# Minibinder variants against exodeoxyribonuclease III

The target is exodeoxyribonuclease III, possibly a single domain of it: NILNITIINIYAPNSGSSMYVKQILLNFRNQIDHNTIILGDFNMTLSPLDRSSRQKLNKETIDLNNTINNLDLTDIYRIYHPTKSEYTFFSAAHGSFSKIDHILCHKANVSKYKKI

The starting binder: MERETLDSMRATGEFIRRQLDNGAIPDPRRVRVRLIFGSPDEDIGFDVSAEMLIRLRTRAERRRYLATLRPVPPGPFQ

Predicted structure:
Amino acid sequence: NILNITIINIYAPNSGSSMYVKQILLNFRNQIDHNTIILGDFNMTLSPLDRSSRQKLNKETIDLNNTINNLDLTDIYRIYHPTKSEYTFFSAAHGSFSKIDHILCHKANVSKYKKI
Amino acid sequence: MERETLDSMRATGEFIRRQLDNGAIPDPRRVRVRLIFGSPDEDIGFDVSAEMLIRLRTRAERRRYLATLRPVPPGPFQ
């Protein structure tokens, strides 16, 4: 049994990050299969739980989440930790913590990656 | 860019190591990894050894390994 894993790495800029990530996902949409993992620094939050301030998601983030869902991708961390808050970034400008690095997997394989 | 590639190798190795620890990947010798780096200007991929990714502990080691790899067109394994 050989497991072929495709890793698409994202290192998004600190401005325009949602459009950057969306463009990368759409550019690779025909290359995403069940064994694809998308990971890296998205430089943005995906869920209100990813930010200590609990701000509502803006329109651009909602659009990105729709794209993620339309590609049958899901945030593994949030699936297995639906209420947990863990942060990887501090914004001194806003005095808030956020989770801006993410791992997405195909929904068909989410059970395979139980510890994130 | 070299910096992003080295960071990706580290992150992928950490991901694989976690899957070895939890049993989702029982044997890294049976895992083939294609790393893909997308940008607005170009897409570059590398076929890398899962075994090497989990063994490389420093940036210098990752840089030396990267120098041995040949780029491949991005895309899923056939």
């Amino acid at each position: 049994n050989i497991l072929n894993i495709t890793i698409i790495n994202i290192y998004a800029p600190n401005s325009g990050s949602s459009m950057y990530v969306k463009q990368i996902l759409l550019n690779f949409r025909n290359q995403i299969d069940h064994n694809t993992i998308i990971l890296g620094d998205f430089n943005m939050t995906l869920s209100p739980l990813d930010r200590s301030s609990r701000q509502k998601l803006n329109k651009e983030t909602i659009d990105l989440n729709n794209t993620i869902n339309n590609l049958d991708l899901t945030d593994i961390y949030r699936i297995y930790h639906p209420t947990k808050s863990e942060y990887t970034f501090f914004s001194a400008a806003h005095g808030s913590f956020s989770k801006i690095d993410h791992i997405l997997c195909h929904k068909a394989n989410v059970s395979k990656y139980k510890k994130i | 860019m070299e910096r992003e590639t080295l960071d990706s190798m580290r992150a992928t190795g950490e991901f694989i190591r976690r899957q070895l620890d939890n049993g989702a990947i029982p044997d890294p010798r049976r895992v083939r990894v294609r790393l893909i780096f997308g940008s607005p200007d170009e897409d570059i991929g590398f076929d890398v050894s899962a075994e090497m990714l989990i063994r490389l502990r420093t940036r210098a080691e990752r840089r030396r390994y990267l120098a041995t790899l040949r780029p491949v067109p991005p895309g899923p394994f056939q």

All structures and binding outcomes described here come from computation, not from measurement.

## Design 1: R30H + S39F + D43Y

Binder R30 hydrogen-bonds to the backbone of target N1 and L3. Binder S39 grazes target Y20 and I24, and binder D43 rests on target F28.

Predicted affinity is essentially unchanged, so the starting binder remains the parent sequence. H30 keeps only the backbone bond to target L3, and F39 hardly reaches target Y20. Y43 stays on target F28 and adds a hydrogen bond to N27. Small gains and losses may cancel.

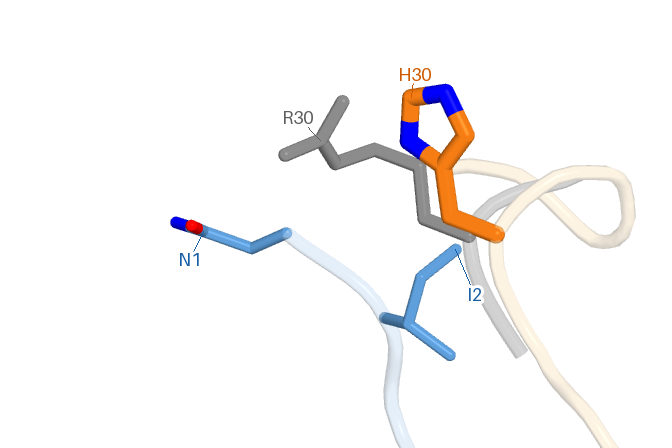
R30H near target N1 and I2, with the old side chain in gray, the new one in orange and target residues in blue. Here and below, any dashes link polar atoms that lie close in one sampled model; only those that persist from model to model count as bonds in the text.

## Design 2: E4I + F15M + V31F

On the binder's first helix, E4 touches target Y11, and F15 sits in a hydrophobic patch of target I37, L39, I103 and Y113. V31, on the binder's first strand, contacts target L3 and I5.

The combination is computed to be strongly unfavorable. I4 and F31 keep their partners, but M15 reaches only target I37. Flexible methionine probably covers the patch less well than a broad ring, though the other mutations may contribute.

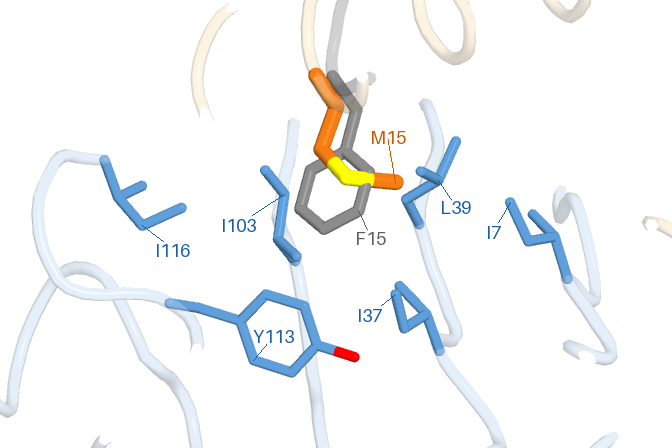
F15M among target I7, I37, L39, I103, Y113 and I116.

## Design 3: F15R + Q19T + I36R

Binder F15 occupies the hydrophobic patch, and Q19 leans on target Y113. Binder I36 lies against target T6, I8 and F28 while its backbone pairs with I7 and N9.

These mutations are predicted to diminish binding. R15 contacts target L39 and G40, T19 retains target Y113, and R36 trades target T6 for a hydrogen bond to Q31. Placing two charges in largely nonpolar surroundings likely costs more than that bond returns.

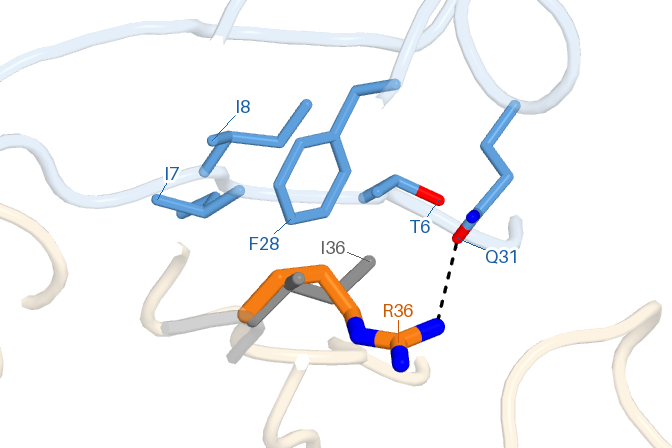
I36R beside target T6, I7, I8, F28 and Q31.

## Design 4: D7E + R18A + P76A

Binder D7 touches target Y11, binder R18 brushes target I103 and I116, and P76 in the binder's tail meets target Q31.

The changes are predicted to be tolerated, without a gain, and the parent sequence stays. None of the new residues holds a steady contact, which suggests the old contacts add little in this pose.

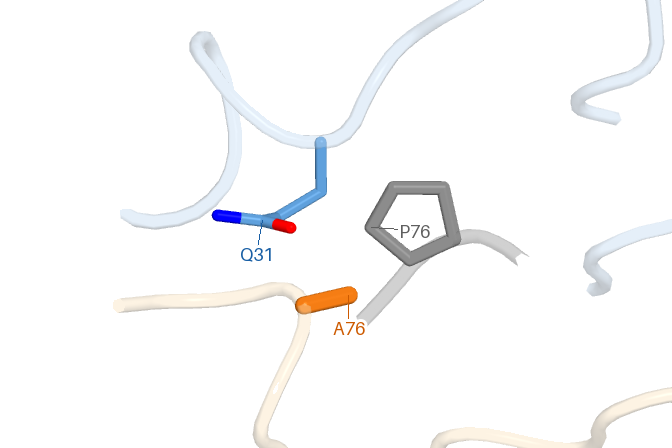
P76A near target Q31, with the old binder superposed on the new pose.

## Design 5: Q19I + R30V + V31Q + I36S

Binder Q19 contacts target Y113. Binder R30, V31 and I36 line the target's N-terminal stretch, with V31 on target L3 and I5, and I36 on target T6, I8 and F28.

Predicted affinity is far lower. The binder cannot be placed reliably, so its new contacts are unknown. Making two hydrophobic strand residues polar plausibly removes the packing that supports the backbone pairing.

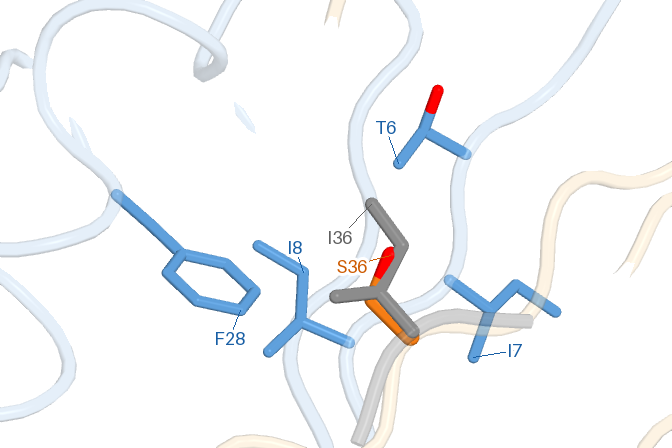
I36S with target T6, I7, I8 and F28.

## Design 6: D21E + R32A + F37V

Binder D21 has no steady partner. R32 pairs with the backbone of target L3 and I5 and also contacts target I2 and N4, while binder F37 lies on target N9.

This set is predicted to boost binding and becomes the parent sequence. E21 stays off the interface, and A32 keeps just the backbone bonds. V37 now meets target Y11, and binder G38 and S39 gain backbone hydrogen bonds to target Y11 and Y20, respectively. Valine suits strands and may help extend the pairing, but its effect is not isolated.

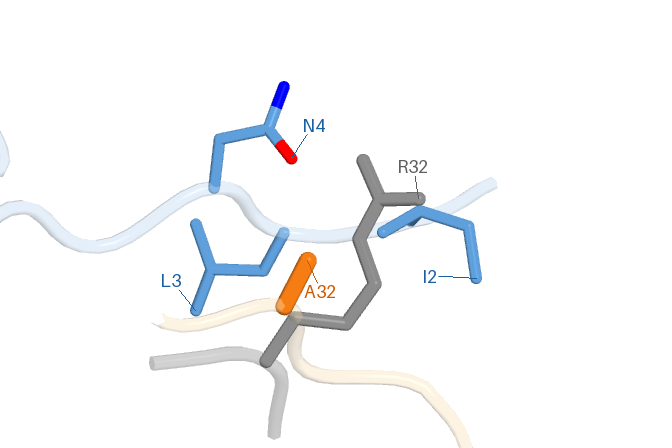
R32A beside target I2, L3 and N4.

## Design 7: E4N + D43E + P76R + F77R

Binder E4 contacts target Y11, and D43 touches target F28. In the binder's tail, P76 rests on target Q31, and F77 on target N4 and I5.

The result is computed to be favorable, and all four mutations carry forward. Binder N4 retains target Y11, while the longer E43 reaches target I24 as well as F28. R77 pairs with the backbone of target N27 and lies against target R29, despite their like charges. The extra reach and the relocated tail could both help.

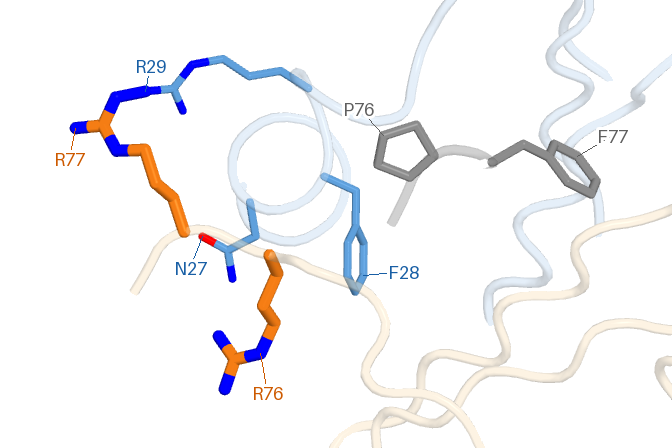
F77R + P76R near target N27, F28 and R29, with the old binder superposed on the new pose.

## Design 8: R30M + R76S

Binder R30 makes a backbone bond with target L3, and binder R76 only skims target N27.

The predicted effect is neutral, so neither mutation is kept. M30 adds packing against target N1 and I2, and the S76 backbone bonds to target Q31. Binder R77 loses both its bond to target N27 and its closeness to the charge of R29, perhaps making for an even trade.

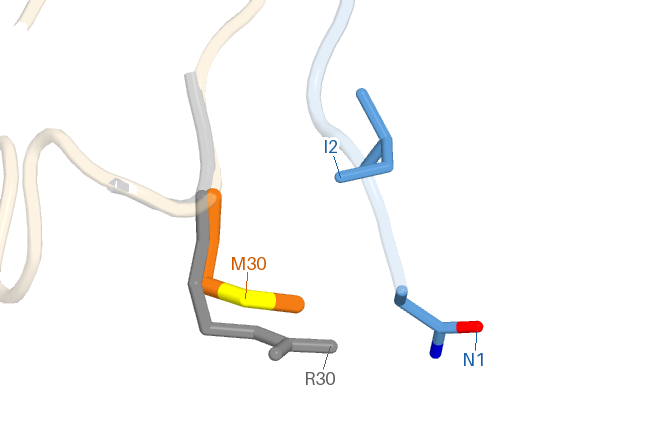
R30M next to target N1 and I2.

## Design 9: N4Y + A24Y + R30H + R34D

Binder N4 contacts target Y11, and A24 touches target K112. Binder R30 pairs with target L3, while R34 pairs with target I5 and I7 and lies across T6.

Together these are predicted to be severely damaging, and no dependable pose emerges to explain why. R30H also appears in the neutral Design 1, so suspicion falls more on the bulky tyrosines and on aspartate, a poor strand former.

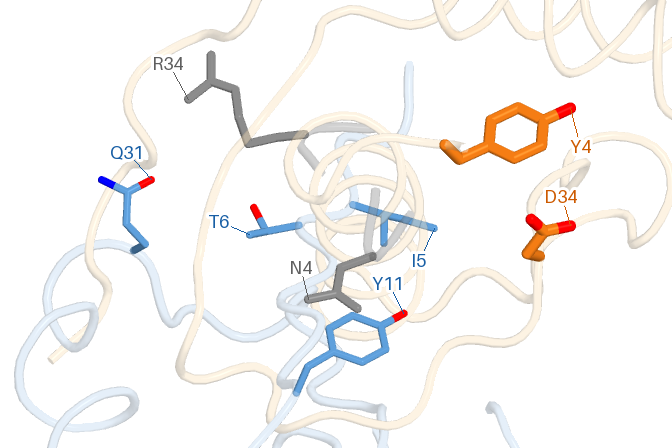
R34D + N4Y with target I5, T6, Y11 and Q31, the variant superposed on the earlier design's pose.

## Design 10: V33F + I36V

Binder V33 lightly touches target I5 and I7. Binder I36 pairs with target I7 and N9 and nestles against I8, F28 and Q31.

Predicted affinity drops sharply. F33 presses on target I7, but V36 keeps only target F28 and the bond to N9. The binder's helix also loses several contacts with target Y11. Valine may be too short here, or the new ring may disturb the strand's fit.

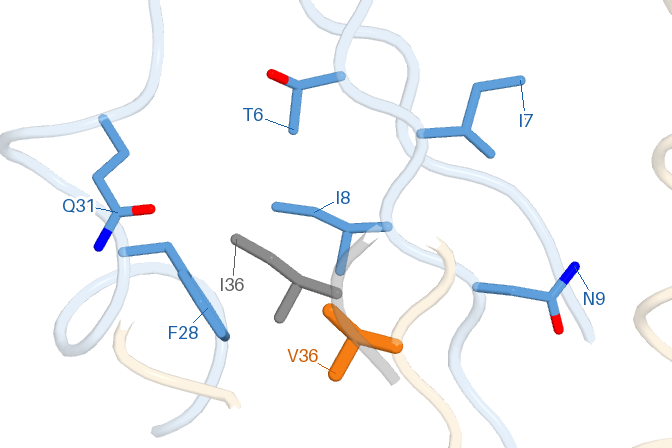
I36V among target T6, I7, I8, N9, F28 and Q31.

## Design 11: L35Y + R77H

Binder L35 sits against target I7, and R77 ties the tail to target N27 and R29.

The pair is computed to be unfavorable. The pose moves, Y35 meets target N9, and H77 finds no steady partner. Either the released tail or the larger, more polar side chain at binder position 35 could be responsible.

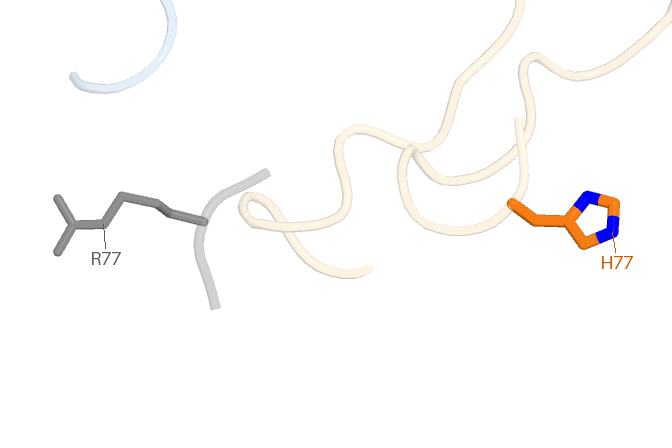
R77H, with the old binder superposed on the new pose and no target residue near enough to show.

## Design 12: A32R + P40D

Binder A32 pairs with the backbone of target L3 and I5. P40, in the loop after the binder's first strand, rests on target P13 and Y20.

Predicted affinity is higher, making this the new parent sequence. D40 hydrogen-bonds to target S15, and the strand slides by two residues, so R32 pairs with target I5 and I7. Binder F15 regains target I103, and I16 picks up target I7. The starting binder has R32 without this shift, so arginine alone cannot explain it. Exchanging rigid proline for a hydrogen-bond acceptor may help the new alignment settle.

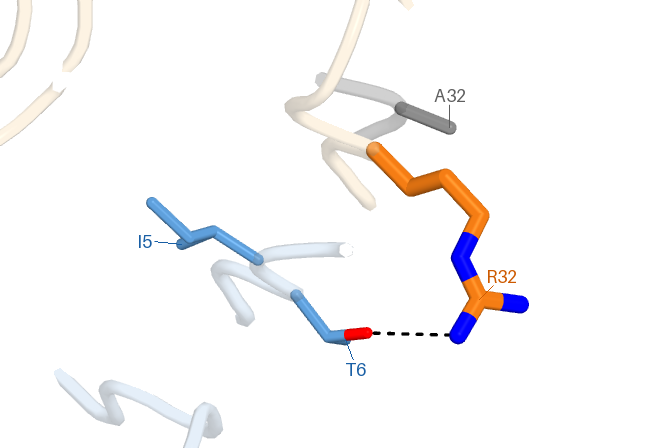
A32R beside target I5 and T6, with the old binder superposed on the new pose.

## Design 13: A24M + V33W + I36L + G38Y

Binder A24 touches target K112 and Y113, and V33 grazes target I7. Binder I36 now lies against target I8, I24 and F28, while G38 pairs with target Y11.

These mutations are predicted to diminish binding greatly. L36 slips back to the earlier pairing with target I7 and N9, and Y38 takes over the site it leaves. W33 contacts target I5 and I7, and M24 keeps only target K112. The added bulk seems to fit only by displacing the strand.

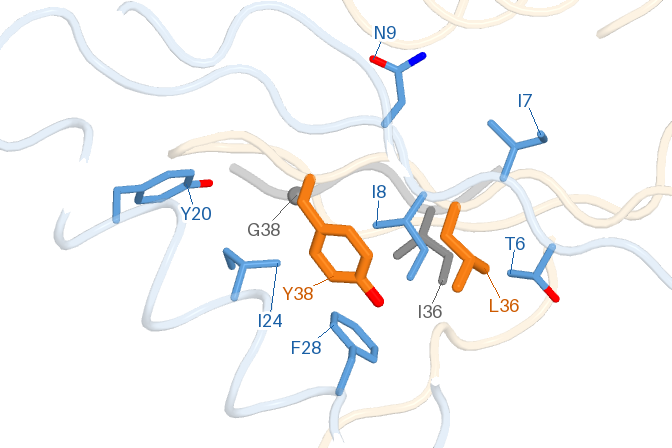
I36L + G38Y near target I8, N9, Y20, I24 and F28, with the old binder superposed on the new pose.

## Design 14: D7A + F15V + A24L

Binder D7 is at the fringe of target Y11, and A24 meets target K112 and Y113. Binder F15 covers target I7, I37, L39 and I103.

The outcome is computed to be highly unfavorable. A7 remains peripheral, L24 holds only target K112, and V15 scarcely reaches target I37 as the pose changes. Valine is hydrophobic but probably too small for this patch.

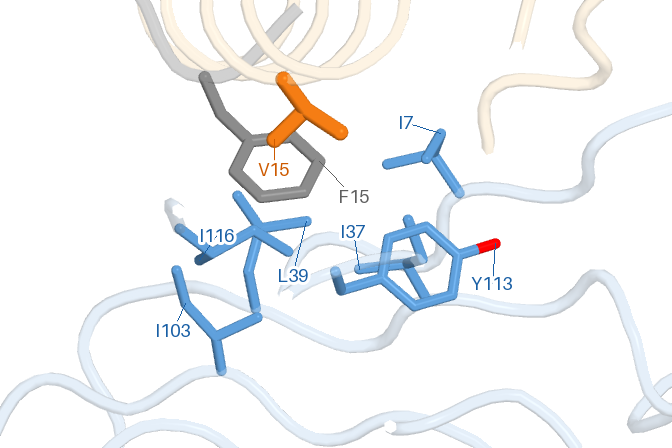
F15V facing target I7, I37, L39, I103, Y113 and I116.

## Design 15: F15V + R18D + V31S + Q78R

Alongside binder F15 in its patch, R18 lies on target I116 and bonds to its backbone. Binder V31 contacts target I5 and I7, and binder Q78 has no steady partner.

Predicted affinity is lower. In an altered pose, V15 and S31 make only glancing contacts, and D18 and R78 make no steady ones. Lost hydrophobic packing is again a likely cause, though the contacts do not explain why the penalty is smaller than in Design 14.

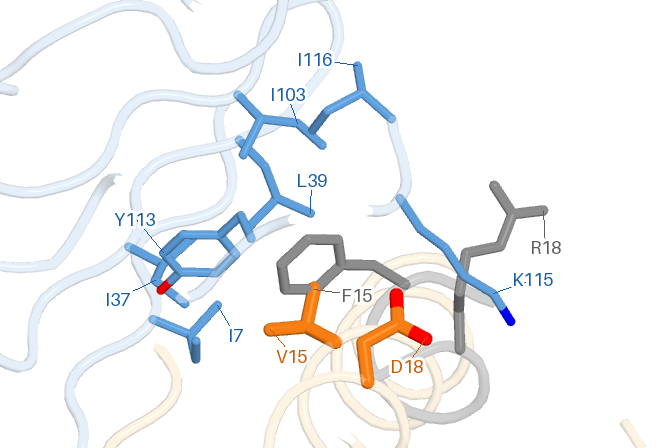
F15V + R18D with target I37, L39, I103, Y113, K115 and I116.

## Design 16: N4L + L35Y

Binder N4 both touches and hydrogen-bonds to target Y11. Binder L35 now rests on target N9.

The two changes are predicted to be very damaging. Both residues keep their neighbors, but leucine cannot make the side-chain hydrogen bond, and binder F15 loses target I7. Both designs containing L35Y fare poorly, hinting that tyrosine fits badly there, although it is never tested alone.

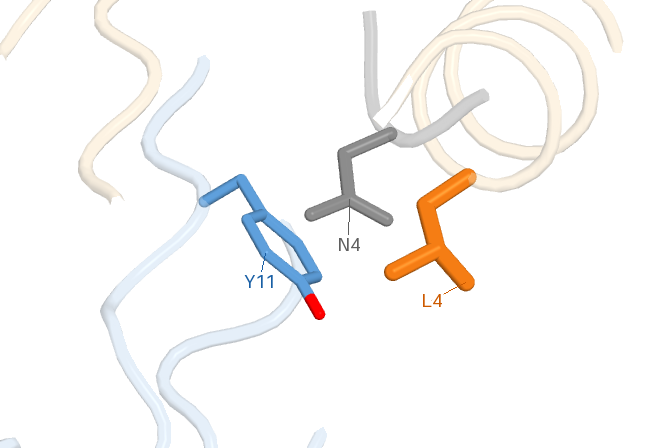
N4L against target Y11.

## Design 17: T12N + R32M + I36V + G75V

Binder T12 hydrogen-bonds to target N9, and R32 pairs with target I5 and I7. Binder I36 lies on target I8, I24 and F28, the last of which binder G75 just brushes.

This combination is predicted to diminish binding. N12 keeps the bond to target N9 and adds I7, while V75 meets target Q31. However, M32 and V36 return to the earlier strand alignment, and V36 lacks target I24. That slippage may outweigh the additions.

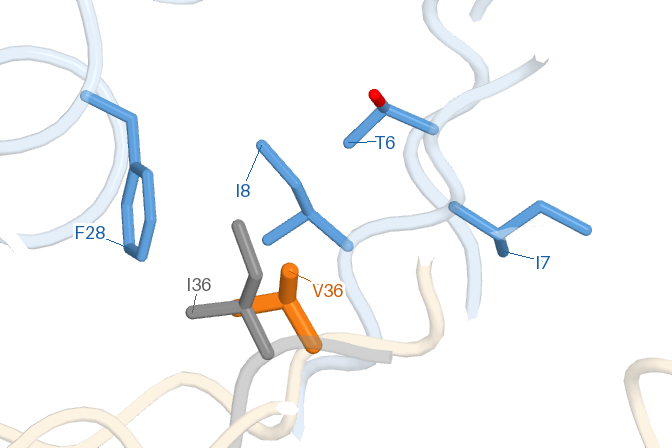
I36V by target T6, I7, I8 and F28, with the old binder superposed on the new pose.

## Design 18: N4R + F15Y + D40Q

Binder N4 and D40 hydrogen-bond to target Y11 and S15, respectively. Binder F15 contacts target I7, I37, L39 and I103.

The set is computed to be unfavorable. As the pose shifts, R4 touches target Y11 without the hydrogen bond, and Q40 exchanges target S15 for a backbone bond to Y20. Y15 gains target Y113 but leaves L39 and I103, possibly because its hydroxyl is hard to bury among them.

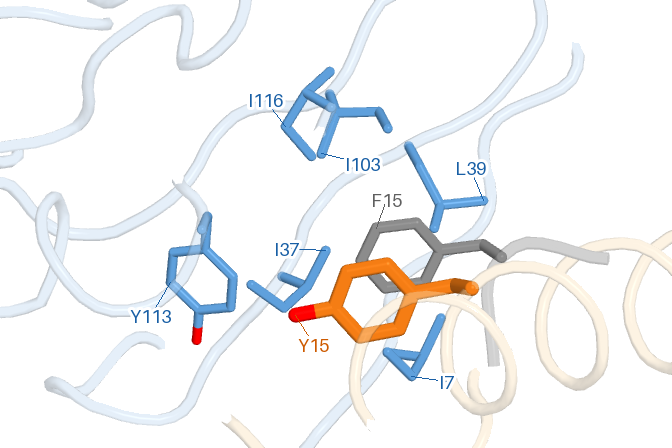
F15Y among target I7, I37, L39, I103, Y113 and I116.

## The resulting sequence

Design 12 ranks best overall, with a confidently modelled interface and far higher predicted affinity than the starting binder. It carries E4N + D21E + F37V + P40D + D43E + P76R + F77R, with position 32 back at its original arginine.

Its sequence: MERNTLDSMRATGEFIRRQLENGAIPDPRRVRVRLIVGSDDEEIGFDVSAEMLIRLRTRAERRRYLATLRPVPPGRRQ

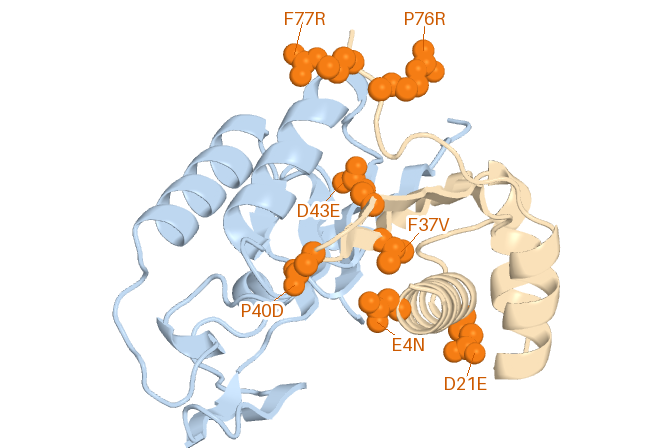
The whole final complex, with the target in pale blue, the binder in pale orange and side chains that differ from the start as orange spheres.

## What this target wants from a binder

The predictions favor a binder whose residues 30 to 38 pair, backbone to backbone, with target I5 through Y11. Medium-sized hydrophobic side chains support this pairing: binder V31 on target I5 and I7, V37 on target Y11, and I36 against target I8, I24 and F28. On the binder's helix, they favor phenylalanine at position 15, covering target I7, I37, L39 and I103. Every design that replaces binder F15 or I36 has lower predicted affinity, though always in company with other mutations.

Around this core, the modelled interface uses small polar side chains: binder N4 for target Y11, S8 and T12 for target N9, and D40 for target S15. Binder R18, Q19 and N22 bond to the backbone of target K115 and I116. Binder positions 30 and 76 appear more forgiving, at least in the earlier alignment.

The predictions argue against shrinking the hydrophobic anchors or making them polar, and against large aromatic rings at binder positions 31, 33, 35 and 38. Such rings can add local contacts while the interface as a whole is predicted to weaken.